# Side-chain replacements in a minibinder against a Vibrionaceae regulator

The starting design is an 80-residue minibinder that lays its first strand alongside a target strand and rests its helix on a largely nonpolar surface. The target is a putative HTH-type transcriptional regulator from Vibrionaceae, or possibly one domain of it.

Target sequence: MNSLTDRLKYIIGEQSIRSFASKVGVSETMIRKYLKGGVPGLDIAAKICLVGGISVHWFATGEGEIFTGDVVTGIDQVARQAITTIDSEEFVLVEGYHVTVDEMDNSEQNSAPVRRKLAFRKKWLEYRGLKPESLRIYFVKSYVEGGIISGGDSVMIDMSDASVSDGVLALKLNGNMLIRWVKVRVDGSVDVYTDINKEPDENVGADKLQNIEVLGRVVWLGKDFK

Starting binder: NDDDSELEIIEAFMDAKGKDYLVRLEYQNGIIIVTVFLVDKDGSLSEIDRFPIPGVKRKDFDKYAIALFKAIFRELEKLN

Predicted structure:
Amino acid sequence: MNSLTDRLKYIIGEQSIRSFASKVGVSETMIRKYLKGGVPGLDIAAKICLVGGISVHWFATGEGEIFTGDVVTGIDQVARQAITTIDSEEFVLVEGYHVTVDEMDNSEQNSAPVRRKLAFRKKWLEYRGLKPESLRIYFVKSYVEGGIISGGDSVMIDMSDASVSDGVLALKLNGNMLIRWVKVRVDGSVDVYTDINKEPDENVGADKLQNIEVLGRVVWLGKDFK
Amino acid sequence: NDDDSELEIIEAFMDAKGKDYLVRLEYQNGIIIVTVFLVDKDGSLSEIDRFPIPGVKRKDFDKYAIALFKAIFRELEKLN
């Protein structure tokens, strides 16, 4: 059974103490006191619970239902009304897969979606000329430093664009999944870059382009700045 | 494994009136935890709101997510 302090930490989550304190209507100092084991009075505990949509009983005891369904922002009511309409025209979900780049490809990680997806506005995809059914999200678990992608980043690839042409491509080479900047030279050979501002990692002759398996073109990058 | 205790995440990046936001939905044990972040110009995230949506069956999470993103996008457009 977790402590009152642990339950308060859960309610606050990753919010700043300033933001949370402002919503509750108390000082940051008071919230920090409660996080160090101070016990809020009943009136303050009620405000904390109201802001978090939390049962006062659960907050006080650790027992019973956690959430009351009461939310201060009112978004809950708007969301409930929107759900009854069942209108998916504005957003589309794109399936995600965990990958490890610059290492031997793990087919198990590429064979089924994970329990993480991204949503994009349909109009934004249409503006970009992207068809949702051709898109796939890769959540990068690890990556070699100095490249376009870091561990924790997400990339979206367009699998319908498997051409070897200028841009950022998701490639397979000798069983390894790579994400690289690619430039096609006038002679039809291809420069492959980890860092576009440095020398290419290698040049693939025009007669050897079939040795590059293109998984798709990278069309979006979500950086995870930890 | 289709256990209700397993965490499932759906996220949306949104542009509303020139500001970039990340909306994260975390489903676990019948509850969606909604977190709204402002994405700063350097890419760092600043949490601006967090609230639960209880009473959600896992099979309905995708439908809830789409409705929530629409509703949140509309509210974010009103902030300016």
């Amino acid at each position: 059974m977790n402590s009152l302090t642990d339950r308060l930490k859960y309610i606050i989550g990753e919010q700043s103490i300033r933001s949370f304190a402002s919503k509750v209507g108390v000082s940051e100092t008071m919230i920090r006191k409660y996080l160090k084991g101070g016990v809020p009075g009943l009136d303050i505990a009620a405000k904390i619970c109201l802001v978090g949509g939390i049962s006062v009983h659960w907050f006080a005891t650790g027992e019973g239902e956690i959430f009351t369904g009461d939310v201060v922002t009112g978004i809950d009511q708007v969301a409930r009304q929107a759900i009854t309409t069942i209108d998916s025209e504005e957003f589309v979900l794109v399936e995600g897969y965990h990958v490890t780049v610059d290492e031997m490809d793990n087919s198990e990680q590429n064979s089924a979606p994970v329990r993480r997806k991204l949503a994009f506005r349909k109009k934004w995809l249409e503006y970009r000329g992207l068809k949702p059914e051709s898109l796939r999200i890769y959540f990068v678990k690890s990556y070699v430093e100095g490249g376009i992608i870091s561990g924790g980043d997400s990339v979206m690839i367009d699998m319908s664009d498997a051409s070897v042409s200028d841009g950022v491509l998701a490639l397979k080479l000798n069983g390894n999944m790579l994400i690289r900047w690619v430039k096609v030279r006038v002679d039809g050979s291809v420069d492959v870059y980890t860092d576009i501002n440095k020398e290419p990692d290698e040049n693939v002759g025009a007669d050897k382009l079939q040795n590059i398996e293109v998984l798709g073109r990278v069309v979006w990058l979500g950086k995870d700045f930890k | 494994n289709d256990d209700d205790s397993e965490l499932e995440i759906i996220e949306a990046f949104m542009d509303a009136k020139g500001k970039d936001y990340l909306v994260r939905l975390e489903y676990q044990n019948g509850i969606i935890i909604v977190t709204v972040f402002l994405v700063d110009k350097d890419g760092s995230l600043s949490e601006i709101d967090r609230f639960p949506i209880p009473g959600v069956k896992r099979k309905d999470f995708d439908k809830y997510a789409i409705a929530l993103f629409k509703a949140i996008f509309r509210e974010l457009e009103k902030l300016n």

All structures and binding outcomes here are computed predictions, not measurements. Each variant makes replacements in the baseline, the best binder so far.

## Variant 1

Q: Binder Ile9 pairs with the target strand, while Asp62 touches target Leu93 and forms a salt bridge with Lys117. What do p.Ile9Tyr and p.Asp62Ile do?

A: They bring a predicted loss. The binder shifts; Tyr9 keeps the pairing, but Ile62 hardly reaches the target. The missing salt bridge may contribute.

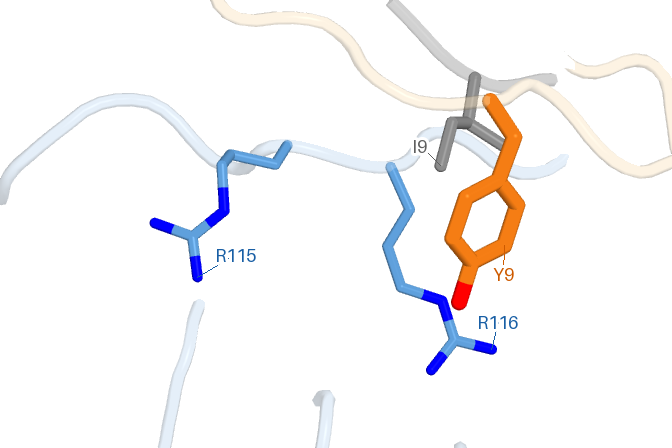
Binder p.Ile9Tyr beside target Arg115 and Arg116, with the old side chain gray, the new orange and target residues blue. Each close-up shows one of several predicted models, with close polar atoms joined by dashes; the description keeps to bonds found in a majority of the models.

## Variant 2

Q: Binder Asp42 grazes target Phe225, and Asp49 bridges to target Lys23. How do p.Asp42Glu and p.Asp49Gly fare?

A: The result is a predicted loss. Glu42 stays peripheral in a shifted pose. Gly49 gives up the salt bridge and may loosen its strand.

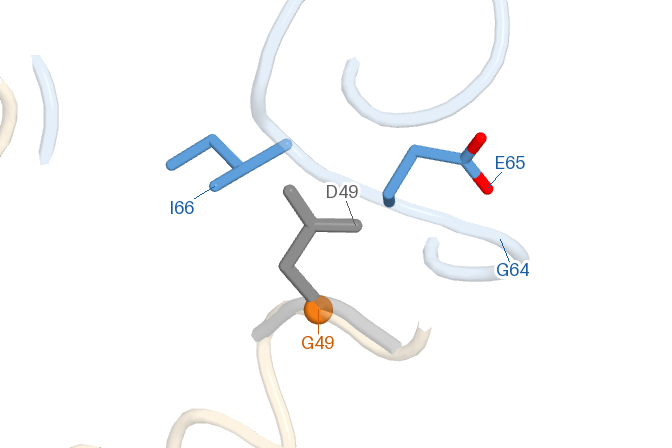
Binder p.Asp49Gly near target Gly64, Glu65 and Ile66, with the old binder overlaid on the new pose.

## Variant 3

Q: Binder Ile9 lies against target Arg116, and Ile66 against target Leu93. What follows from p.Ile9Trp and p.Ile66Trp?

A: A large predicted loss follows. The binder cannot be placed reliably, so crowding by the bulky rings is only a guess.

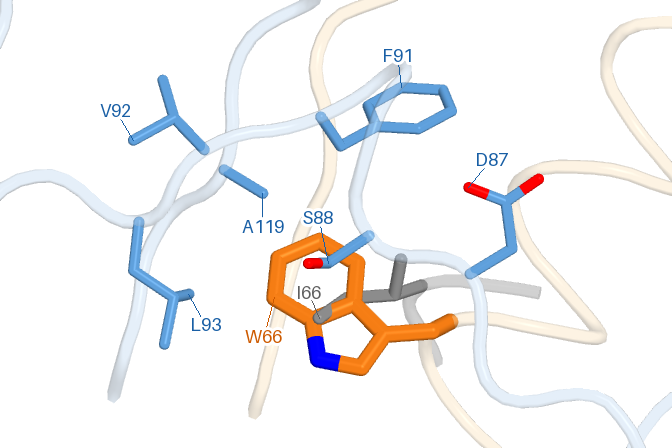
Binder p.Ile66Trp with target Asp87, Ser88, Phe91, Val92, Leu93 and Ala119.

## Variant 4

Q: Binder Glu11 and Arg74 form salt bridges with target Arg116 and Glu90 respectively, and Phe69 covers target Phe91 and Ala119. What about p.Glu11Tyr, p.Phe69Met and p.Arg74Thr?

A: Together they give a predicted loss. Tyr11 reaches target Leu118 and Phe225, and Met69 keeps the same partners, but both bridges disappear. The new packing perhaps cannot compensate.

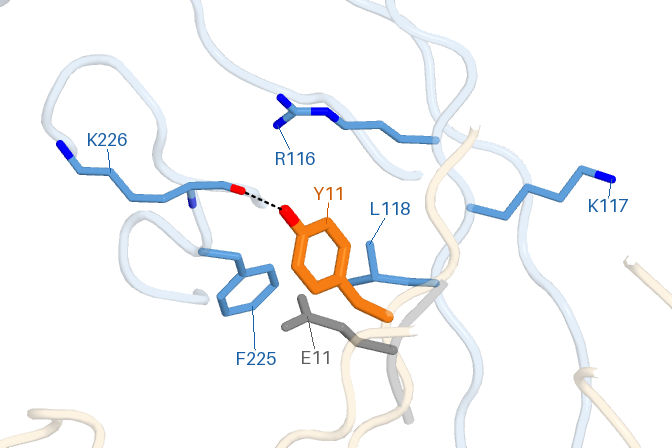
Binder p.Glu11Tyr with target Arg116, Lys117, Leu118, Phe225 and Lys226.

## Variant 5

Q: Binder Asp49 and Asp62 pair with target Lys23 and Lys117 respectively. What happens with p.Asp49Val and p.Asp62Ala?

A: The predicted loss is large, and no dependable arrangement emerges. Removing two charge pairs may leave the binder poorly anchored.

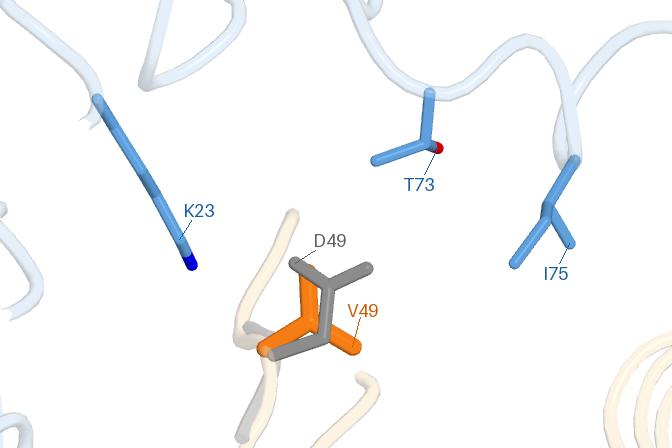
Binder p.Asp49Val overlaid on the earlier pose, near target Lys23, Thr73 and Ile75.

## Variant 6

Q: Binder Asn29 sits in a loop without lasting target contact, while Lys70 on the helix bridges to target Asp87. What comes of p.Asn29Tyr and p.Lys70Ser?

A: A predicted gain makes this the baseline. Ser70 hydrogen-bonds to target Ser88, the pose shifts, and Tyr29 finds no steady partner. The shorter serine may let the helix settle better, though neither replacement is tested alone.

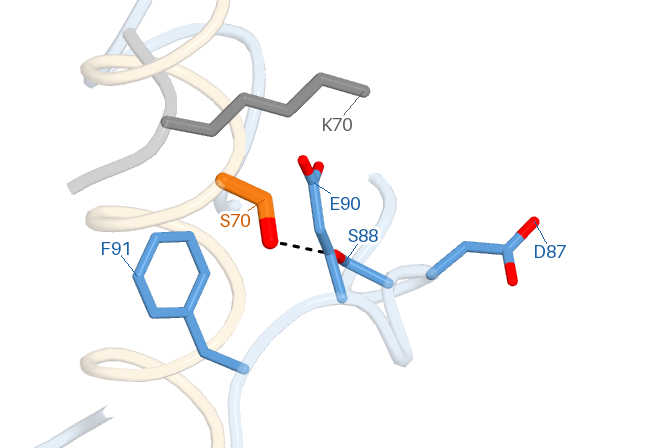
Binder p.Lys70Ser with target Asp87, Ser88, Glu90 and Phe91.

## Variant 7

Q: Binder Glu11 bridges to target Arg116, and Glu75 leans on target Ile75 and Val78. How do p.Glu11Thr and p.Glu75Val compare?

A: Predicted binding is about level, so the baseline stays. Val75 keeps both contacts. Thr11 retains the backbone pairing and meets target Phe225, possibly offsetting the lost bridge.

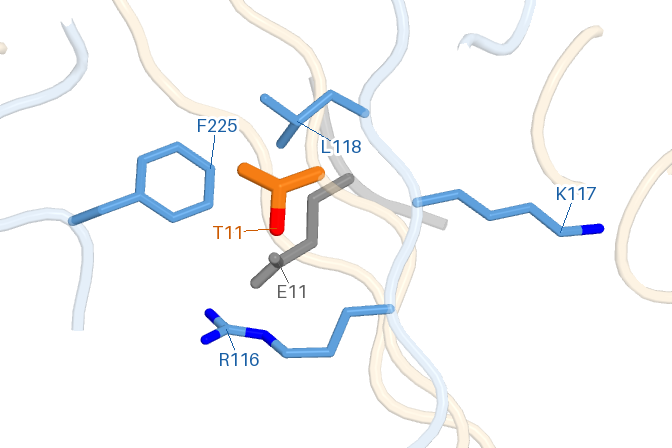
Binder p.Glu11Thr with target Arg116, Lys117, Leu118 and Phe225.

## Variant 8

Q: Binder Asp49 now hydrogen-bonds to target Thr73, and Asp62 still pairs with target Lys117. What do p.Asp49Ser and p.Asp62Lys bring?

A: They produce a predicted loss. Ser49 only brushes the target, and Lys62 puts a positive charge beside target Lys117, probably turning attraction into repulsion.

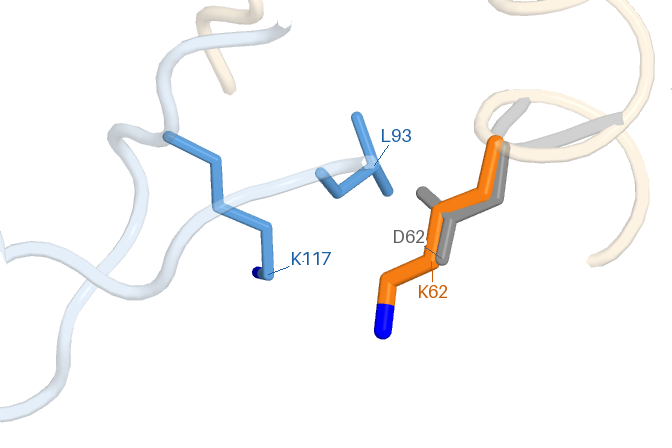
Binder p.Asp62Lys near target Leu93 and Lys117, with the old binder overlaid on the new pose.

## Variant 9

Q: Neither binder Ser5, in a loop, nor Gln28, on the second strand, touches the target consistently. What is the effect of p.Ser5Asp and p.Gln28Arg?

A: The prediction is essentially unchanged, and neither is kept. Both new side chains also lack steady partners, which probably explains the tolerance.

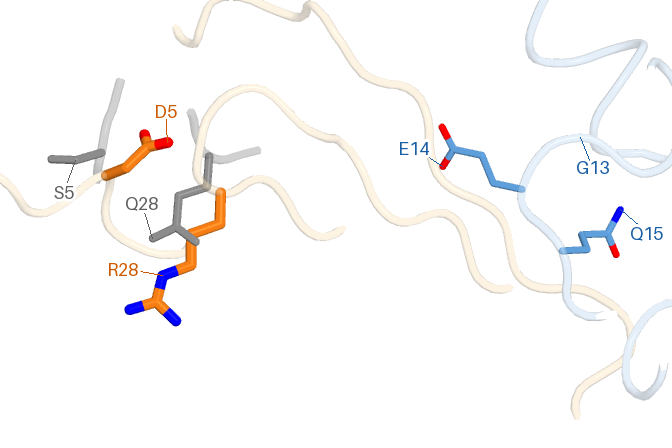
Binder p.Gln28Arg and p.Ser5Asp with target Gly13, Glu14 and Gln15.

## Variant 10

Q: Binder Met14 contacts target Phe91, and Phe51 rests on a target helix at Ile75, Asp76 and Ala79. Where do p.Met14Gln and p.Phe51Gly lead?

A: They lead to a large predicted loss, with no trustworthy placement. Stripping nonpolar surface from two patches is a plausible cause.

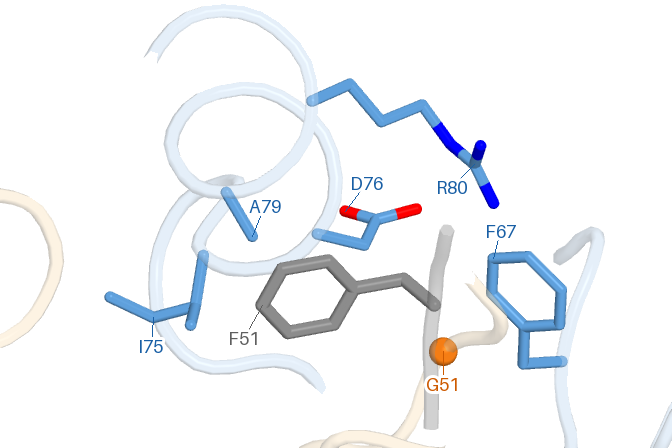
Binder p.Phe51Gly with target Phe67, Ile75, Asp76, Ala79 and Arg80.

## Variant 11

Q: Binder Pro52 touches target Phe67 and Arg80, Tyr64 meets target Ile83 and Ile86, and Phe73 meets target Phe91 and Arg121. How do p.Pro52Glu, p.Tyr64His and p.Phe73Leu fare?

A: The trio yields a predicted gain and joins the baseline. Glu52 keeps a backbone hydrogen bond to target Arg80, His64 retains target Ile83, and Leu73 holds both partners. Smaller helix side chains may allow a better fit in the shifted pose, but the credit cannot be divided.

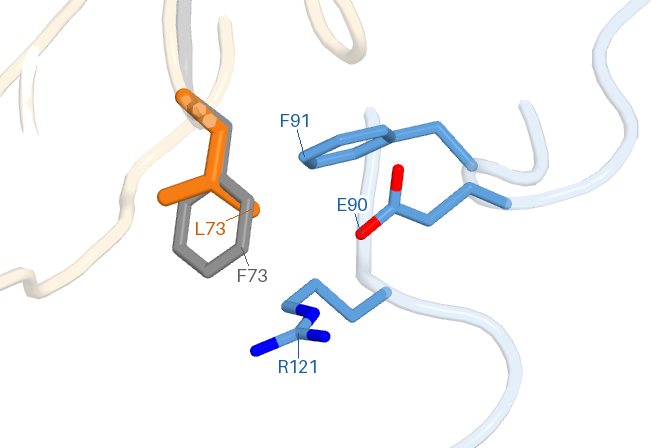
Binder p.Phe73Leu near target Glu90, Phe91 and Arg121, with the old binder overlaid on the new pose.

## Variant 12

Q: Binder Glu8 bridges to target Arg115, and Ile9 lies against target Arg116. What about p.Glu8Asp and p.Ile9Thr?

A: Neither gain nor loss is predicted, and the baseline stands. Asp8 preserves the bridge. Thr9 loses the packing but keeps the backbone hydrogen bonds, which seem to matter more.

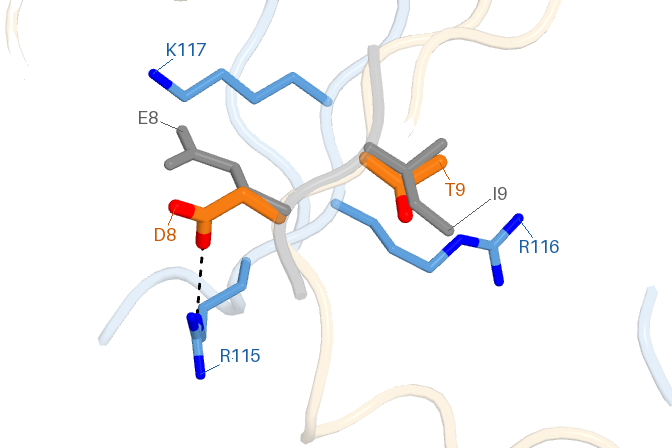
Binder p.Ile9Thr and p.Glu8Asp with target Arg115, Arg116 and Lys117.

## Variant 13

Q: Binder Leu7 skims target Arg115, Ile9 pairs with the target strand, and His64 touches target Ile83. What results from p.Leu7Tyr, p.Ile9Trp and p.His64Leu?

A: This is a predicted loss. All three keep their partners, but the binder shifts and its Glu8 loses the bridge to target Arg115. Bulky rings nearby may be responsible.

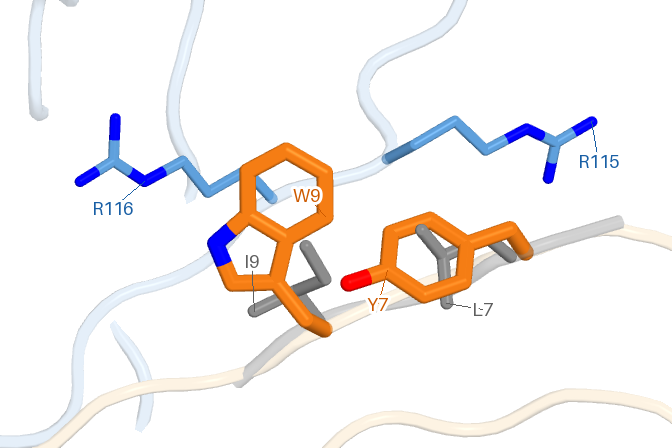
Binder p.Ile9Trp and p.Leu7Tyr near target Arg115 and Arg116, with the old binder overlaid on the new pose.

## Variant 14

Q: The backbone of binder Glu52 hydrogen-bonds to target Arg80, while Ser70 bonds to target Ser88 and Glu90. What do p.Glu52Ser and p.Ser70Ala do?

A: Predicted binding holds steady, and neither is adopted. Ser52 adds a hydrogen bond to target Glu65, and Ala70 nestles against target Glu90 and Phe91, perhaps balancing the bonds it gives up.

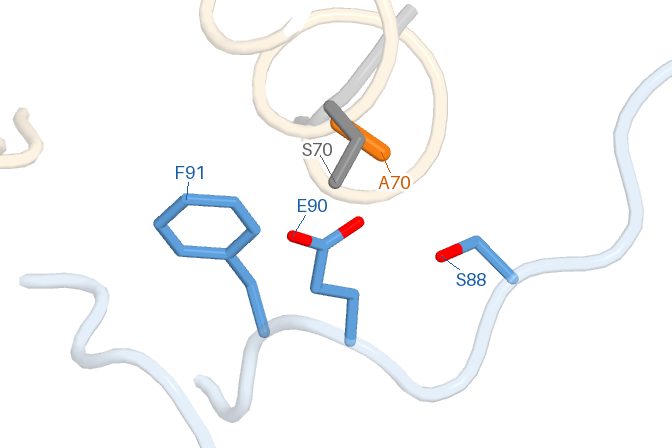
Binder p.Ser70Ala with target Ser88, Glu90 and Phe91.

## Variant 15

Q: Binder Ile9 contacts target Arg116, and Ile66 contacts target Ser88 and Leu93. How do p.Ile9Thr and p.Ile66Val compare?

A: The prediction is roughly a tie, leaving the baseline in place. Thr9 keeps the strand pairing, and Val66 retains both partners and adds target Phe91. A smaller branched side chain apparently suffices.

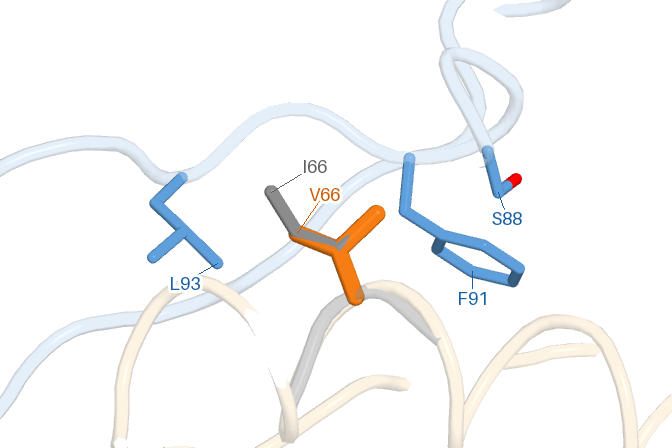
Binder p.Ile66Val near target Ser88, Phe91 and Leu93, with the old binder overlaid on the new pose.

## What the target wants

The best design is variant 11, a large predicted gain over the start. It carries p.Asn29Tyr, p.Pro52Glu, p.Tyr64His, p.Lys70Ser and p.Phe73Leu.

Final binder: NDDDSELEIIEAFMDAKGKDYLVRLEYQYGIIIVTVFLVDKDGSLSEIDRFEIPGVKRKDFDKHAIALFSAILRELEKLN

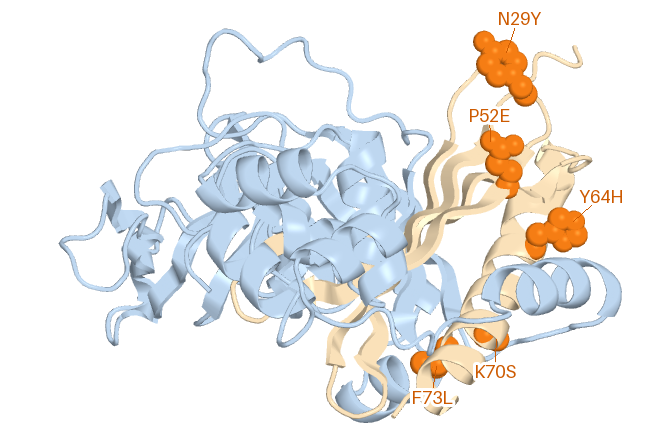
The final complex, with the target pale blue, the binder pale orange and replaced side chains as orange spheres.

The predictions favor backbone pairing of binder positions 9 and 11 with target Arg115, Lys117 and Ala119, supported by acidic side chains at binder positions 8 and 62. They also favor nonpolar cover: binder Met14, Ile66, Phe69 and Leu73 around target Phe91 and Leu93, and binder Phe51 against the target helix. On the binder's helix, histidine suits position 64, and a small residue suits position 70.

Because replacements always come in groups, individual preferences remain inferences. In the binder, the predictions argue against aromatic rings at position 9, tryptophan at 66, giving up Asp49 or Asp62, and removing the nonpolar side chains at 14 and 51 together.